Substitutions in a minibinder against the phosphatase YfkJ

The target is the low molecular weight protein-tyrosine-phosphatase YfkJ from Porphyridium purpureum.

Target sequence: MMEERKSVLFVCLGNINRSAVAEAILRQRYASPQVKIKSAGTGGHFEGCGADPDMKAAAQLKGLDMSAHVAKQVTRQDLIEYDIVCAMDSENLRGVKRLCPNMAHKMVLLLPHYAPELALQDTPDPYYTGGHAAVIDIIDAAVKNLADKENLR

Starting binder: SPLAPVLDSDDPEEIRRRMQKLARSTKQLFEYLYEKHKDTMNKEQNEQHEKVAKIIDELEALLDDPKTPNEILAAKLEELLRNSKEYTRLLEQ

All structures and outcomes here are computed predictions, unconfirmed by experiment.

Trial 1 combines p.Leu81Lys and p.Thr88Val in the binder's third helix. Leu81 rests against target Tyr128, while Thr88 touches target Gly131 and hydrogen bonds to the backbone there and at Thr129. For this variant, predicted binding deteriorates, so the starting binder remains the working design. Lys81 still meets Tyr128 and Val88 still meets Gly131, but the hydrogen bonds are gone. Valine has threonine's shape without its hydroxyl, which may explain the loss, though a charge at position 81 could also contribute.

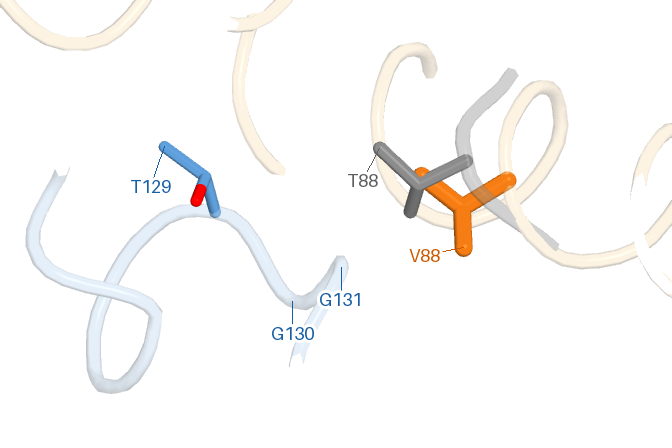
Binder substitution p.Thr88Val beside target Thr129, Gly130 and Gly131, with the old side chain gray, the new one orange and target residues blue. In every panel, a dashed line is a polar contact in that particular model; only those that persist from model to model count as bonds in the text.

Trial 2 changes the leucine against target Tyr128 on its own, with p.Leu81Val. The calculations indicate that this favors complex formation, and it enters the working design. Val81 keeps the tyrosine contact, binder Pro5 joins it, and binder Ser25 hydrogen bonds to the backbone of target Asp125. A shorter nonpolar side chain may let the surfaces settle together more comfortably.

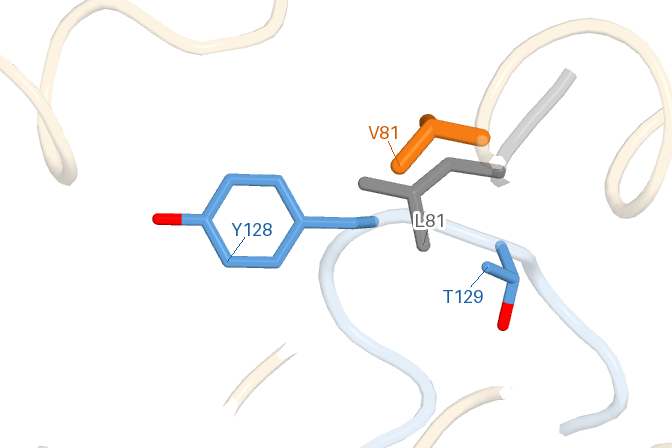
Binder substitution p.Leu81Val with target Tyr128 and Thr129.

Trial 3 makes p.Leu29Phe in the first helix, where the working design's leucine touches target Pro124. In this model, it appears to leave the binder better at binding, and it is carried forward. Phe29 keeps Pro124 and also reaches target Thr129, Ala134 and Ile138. The broad ring probably fills a largely nonpolar space between the target's loop and helix. Elsewhere, binder Pro5 shifts to target Tyr127, binder Lys21 hydrogen bonds to target Ser90, and Ser25 loses its new bond.

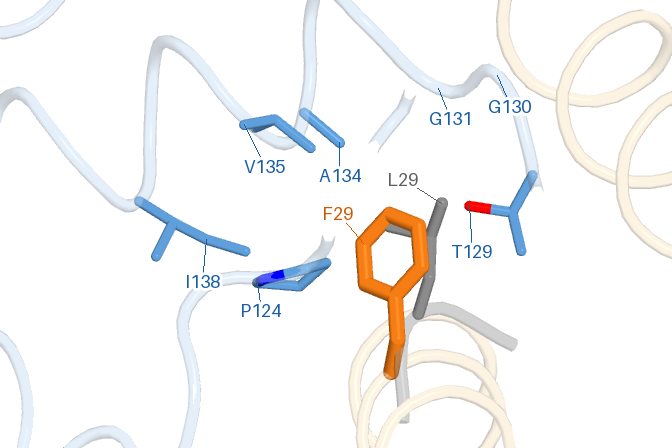
Binder substitution p.Leu29Phe among target residues including Pro124, Thr129, Ala134 and Ile138.

Trial 4 pairs p.Ser25Val with p.Ser84Asn. Ser25, in the first helix, only grazes target Asp122 and Pro124, while Ser84, in the third, sits against target Thr129. Predicted binding deteriorates sharply, and neither is kept. Val25 presses on Asp122, and Asn84 finds no stable partner. Binder Arg17 also loses its salt bridge to target Glu91, and binder Thr88 its bond to the Thr129 backbone. Nonpolar bulk beside a carboxylate and a loosened hold on Thr129 are both plausible causes.

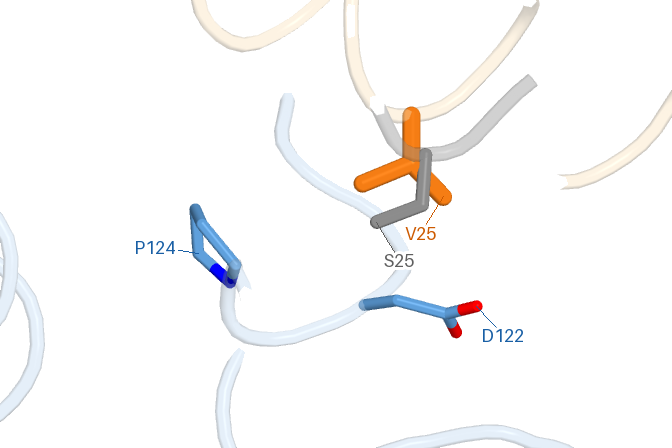
Binder substitution p.Ser25Val with target Asp122 and Pro124.

Trial 5 tries p.Phe29Ile with p.Glu92Ile. Phe29 touches target Pro124, Thr129, Ala134 and Ile138. Glu92, in the third helix, lies against target Gly131 and Ala133 and hydrogen bonds to the backbone of Ala133 and Ala134. The calculations indicate that the pair strongly disfavors complex formation, so the working design stands. Ile29 keeps Pro124 but trades the ring's other partners for target Pro126 and Val135, and Ile92 makes no lasting contact. Losing the ring probably matters, but this trial cannot divide the cost.

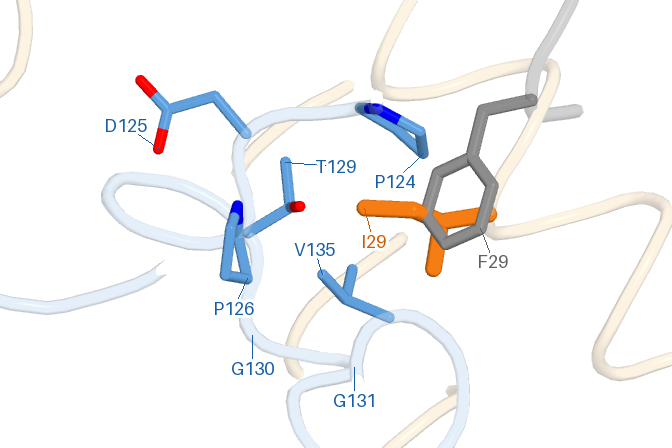
Binder substitution p.Phe29Ile near target residues including Pro124, Pro126 and Val135.

Trial 6 combines p.Ser25Asn and p.Phe29Met, replacing the serine at the fringe of target Asp122 and the ring between the target's loop and helix. In this model, the binder appears much worse at binding, and both are dropped. Asn25 gains a hydrogen bond to Asp122, while Met29 holds target Pro124 and Ile138 but misses Thr129 and Ala134. Flexible methionine may fill the space poorly, or a larger residue at 25 may crowd the loop.

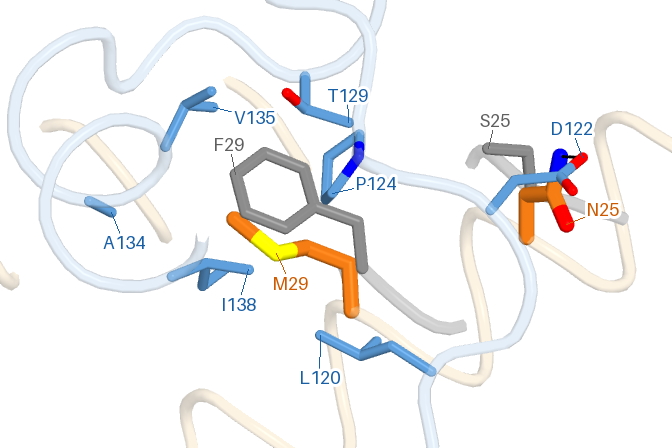
Binder substitutions p.Phe29Met and p.Ser25Asn near target residues including Asp122, Pro124 and Ile138.

Trial 7 makes p.Phe29Val alone, at the ring that spans target Pro124, Thr129, Ala134 and Ile138. Binding probably deteriorates severely, and Phe29 stays. Valine reaches only Pro124. Binder Val81 and Ser84 also lose target Tyr128 and Thr129, suggesting that an underfilled position 29 unsettles the third helix's contacts too.

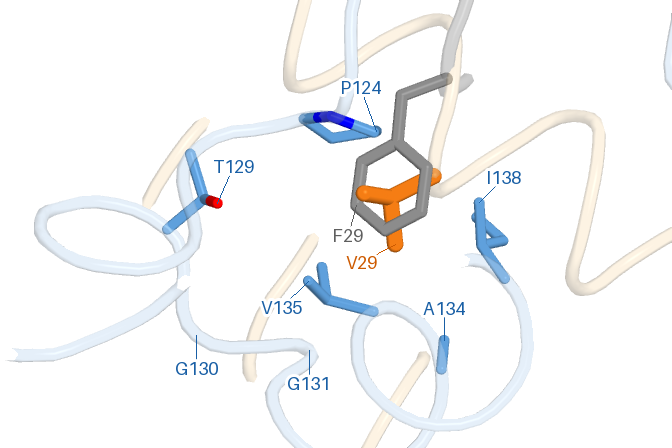
Binder substitution p.Phe29Val among target residues including Pro124, Thr129, Ala134 and Ile138.

Trial 8 replaces the same ring, with the same partners, using p.Phe29Ile alone. The calculations indicate that this disfavors complex formation, and it is not kept. Ile29 touches target Pro124 and Val135, apparently recovering only part of the ring's fit. The drop is smaller than in trial 5, so p.Glu92Ile probably adds a cost in that pairing.

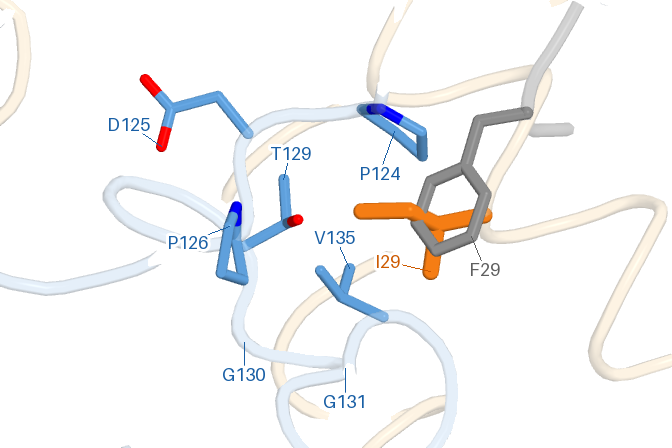
Binder substitution p.Phe29Ile near target residues including Pro124, Thr129 and Val135.

Trial 9 makes p.Gln28Asn in the first helix, where glutamine leans on target Leu120 and hydrogen bonds to the backbone of target Gln121. In this model, the binder appears no better or worse at binding, and Gln28 is retained. The shorter Asn28 loses the bond and only brushes Leu120, so these contacts seem to contribute little.

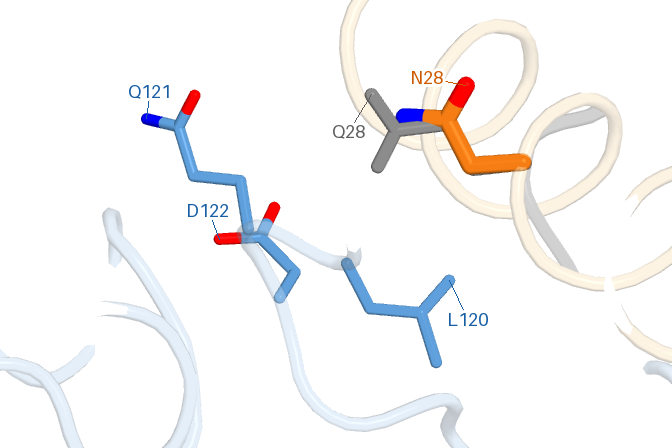
Binder substitution p.Gln28Asn with target Leu120, Gln121 and Asp122.

Trial 10 pairs p.Pro2Ile with p.Ser84Met. Pro2, in the binder's N-terminal loop, skims target Tyr127 and Tyr128, and Ser84 contacts target Thr129. For this variant, binding probably improves, and both substitutions join the working design. Ile2 lies against both tyrosines and forms a backbone hydrogen bond to Tyr127, while Met84 keeps the Thr129 contact. Replacing proline frees a backbone NH, and both new side chains offer more nonpolar surface. Either substitution could account for the gain.

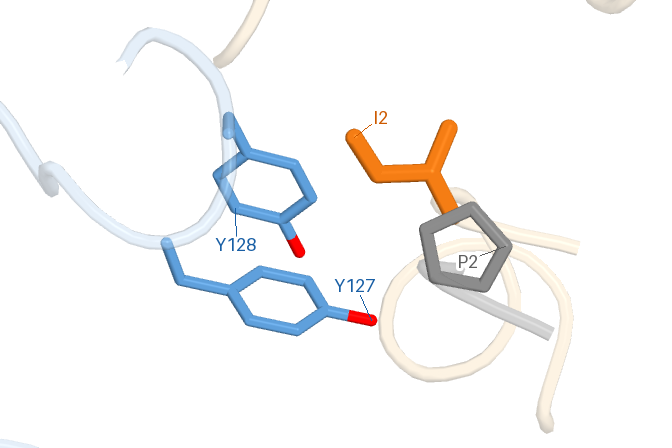
Binder substitution p.Pro2Ile with target Tyr127 and Tyr128.

Trial 11 combines p.Glu14Tyr and p.Lys85Tyr. Glu14, in the first helix, forms a salt bridge with target Arg94 but sits near the like charge of target Glu91. Lys85, in the third, rests on target Thr129. The calculations indicate that the pair is roughly neutral toward complex formation, and neither is adopted. Tyr14 gives up both the attraction and the repulsion, hardly touching Glu91, while Tyr85 spreads over target Tyr128, Thr129 and Gly130. The effects may be small or may cancel.

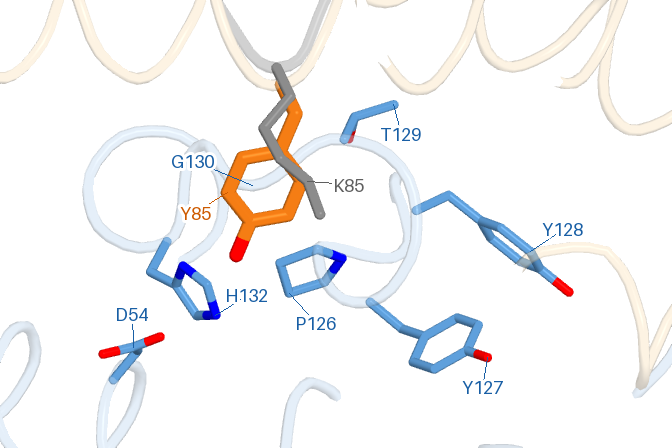
Binder substitution p.Lys85Tyr near target residues including Tyr128, Thr129 and Gly130.

Trial 12 makes p.Glu92Pro, replacing the glutamate that touches target Gly131 and bonds to the backbone of target Ala133 and Ala134. In this model, the binder appears to bind about as well as before, and Glu92 stays. Pro92 has no persistent target contact, so the glutamate's bonds look dispensable here. This close to the C-terminus, proline may have little helix to disrupt. The contacts do not explain why isoleucine seems costlier in trial 5.

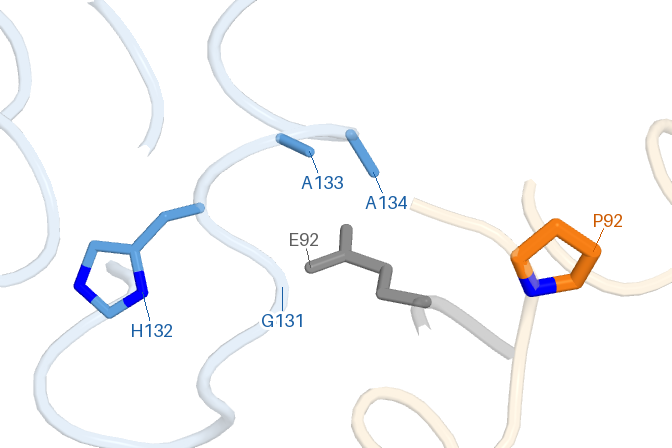
Binder substitution p.Glu92Pro with target Gly131, His132, Ala133 and Ala134.

Trial 13 makes p.Ser1Asp at the binder's N-terminus, which has only glancing contact with target Tyr127. Binding probably persists essentially unchanged, and the working design keeps serine. Asp1 is just as peripheral, so its charge presumably has little to act on.

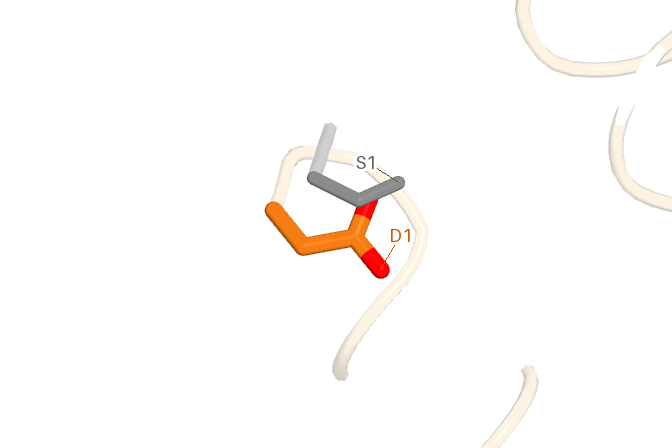
Binder substitution p.Ser1Asp, with no target residue close enough to be drawn.

Trial 14 makes p.Lys21Asn in the first helix, where lysine hydrogen bonds to target Ser90. The calculations indicate little effect on complex formation, so Lys21 remains. Asn21 bonds to target Ser90 and Glu91, and binder Arg24 gains a salt bridge to target Asp122, while binder Glu14 loses its charge interactions. These polar contacts seem interchangeable.

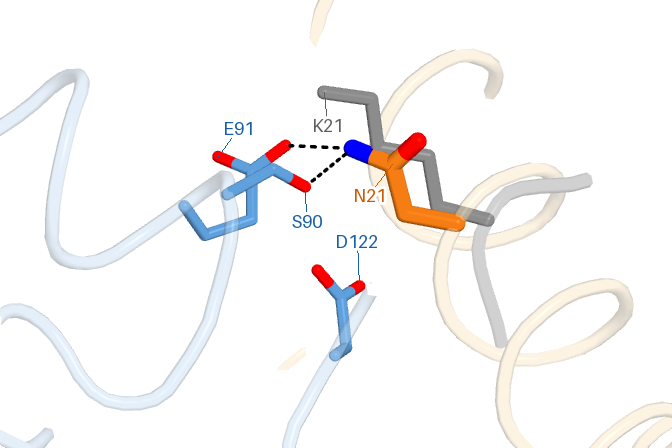
Binder substitution p.Lys21Asn with target Ser90, Glu91 and Asp122.

Trial 15 reverses a charge in the first helix with p.Arg17Glu. Arg17 forms a salt bridge with target Glu91 while lying against the like-charged target Arg94. In this model, binding appears no better or worse, and the substitution is left out. Glu17 pairs with Arg94, and binder Arg18 takes over Glu91. With both charges available, this patch can apparently accommodate either sign.

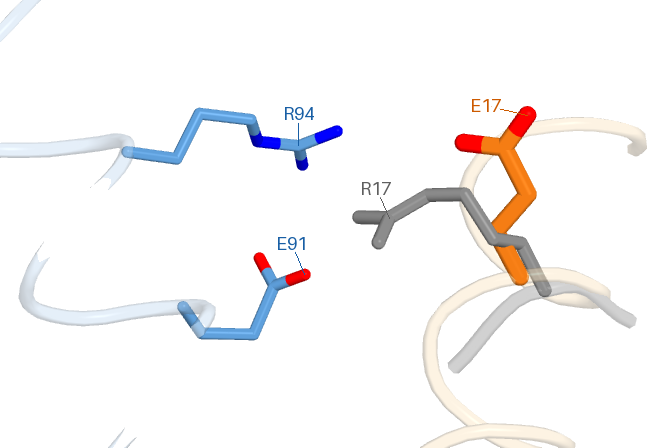
Binder substitution p.Arg17Glu with target Glu91 and Arg94.

The best design carries p.Pro2Ile, p.Leu29Phe, p.Leu81Val and p.Ser84Met. It is predicted to bind far better than the starting binder, and its interface is modelled with confidence.

Final binder: SILAPVLDSDDPEEIRRRMQKLARSTKQFFEYLYEKHKDTMNKEQNEQHEKVAKIIDELEALLDDPKTPNEILAAKLEELVRNMKEYTRLLEQ

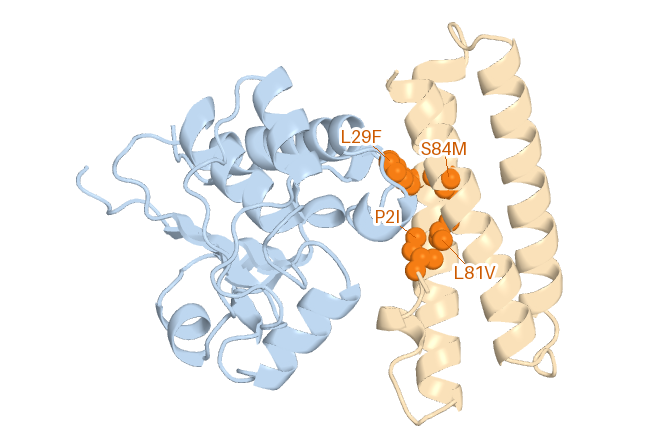
The whole final complex, with the target pale blue, the binder pale orange and side chains that differ from the start as orange spheres.

The predictions favor close nonpolar packing around the target's stretch from Pro124 to Ile138. The clearest preference is at binder position 29, where phenylalanine outperforms leucine, isoleucine and valine. Against target Tyr128, they favor compact valine over leucine at binder position 81. Binder Ile2 on the target's tyrosines and Met84 on its Thr129 are favored as a pair. Binder Leu22 on target Tyr128, Tyr32 on target Leu120 and Ile138, and Lys36 paired with target Asp137 also line the interface but are untested.

Above all, the predictions argue against shrinking binder Phe29. More tentatively, since the evidence comes from paired substitutions, they favor keeping binder Ser25 small and Thr88's hydroxyl on the target backbone, and avoiding Lys81, Asn84 and Ile92. Binder positions 1, 14, 17, 21, 28, 85 and 92 each tolerate a change without predicted gain, so rearranging polar contacts appears to offer less than improving the nonpolar fit.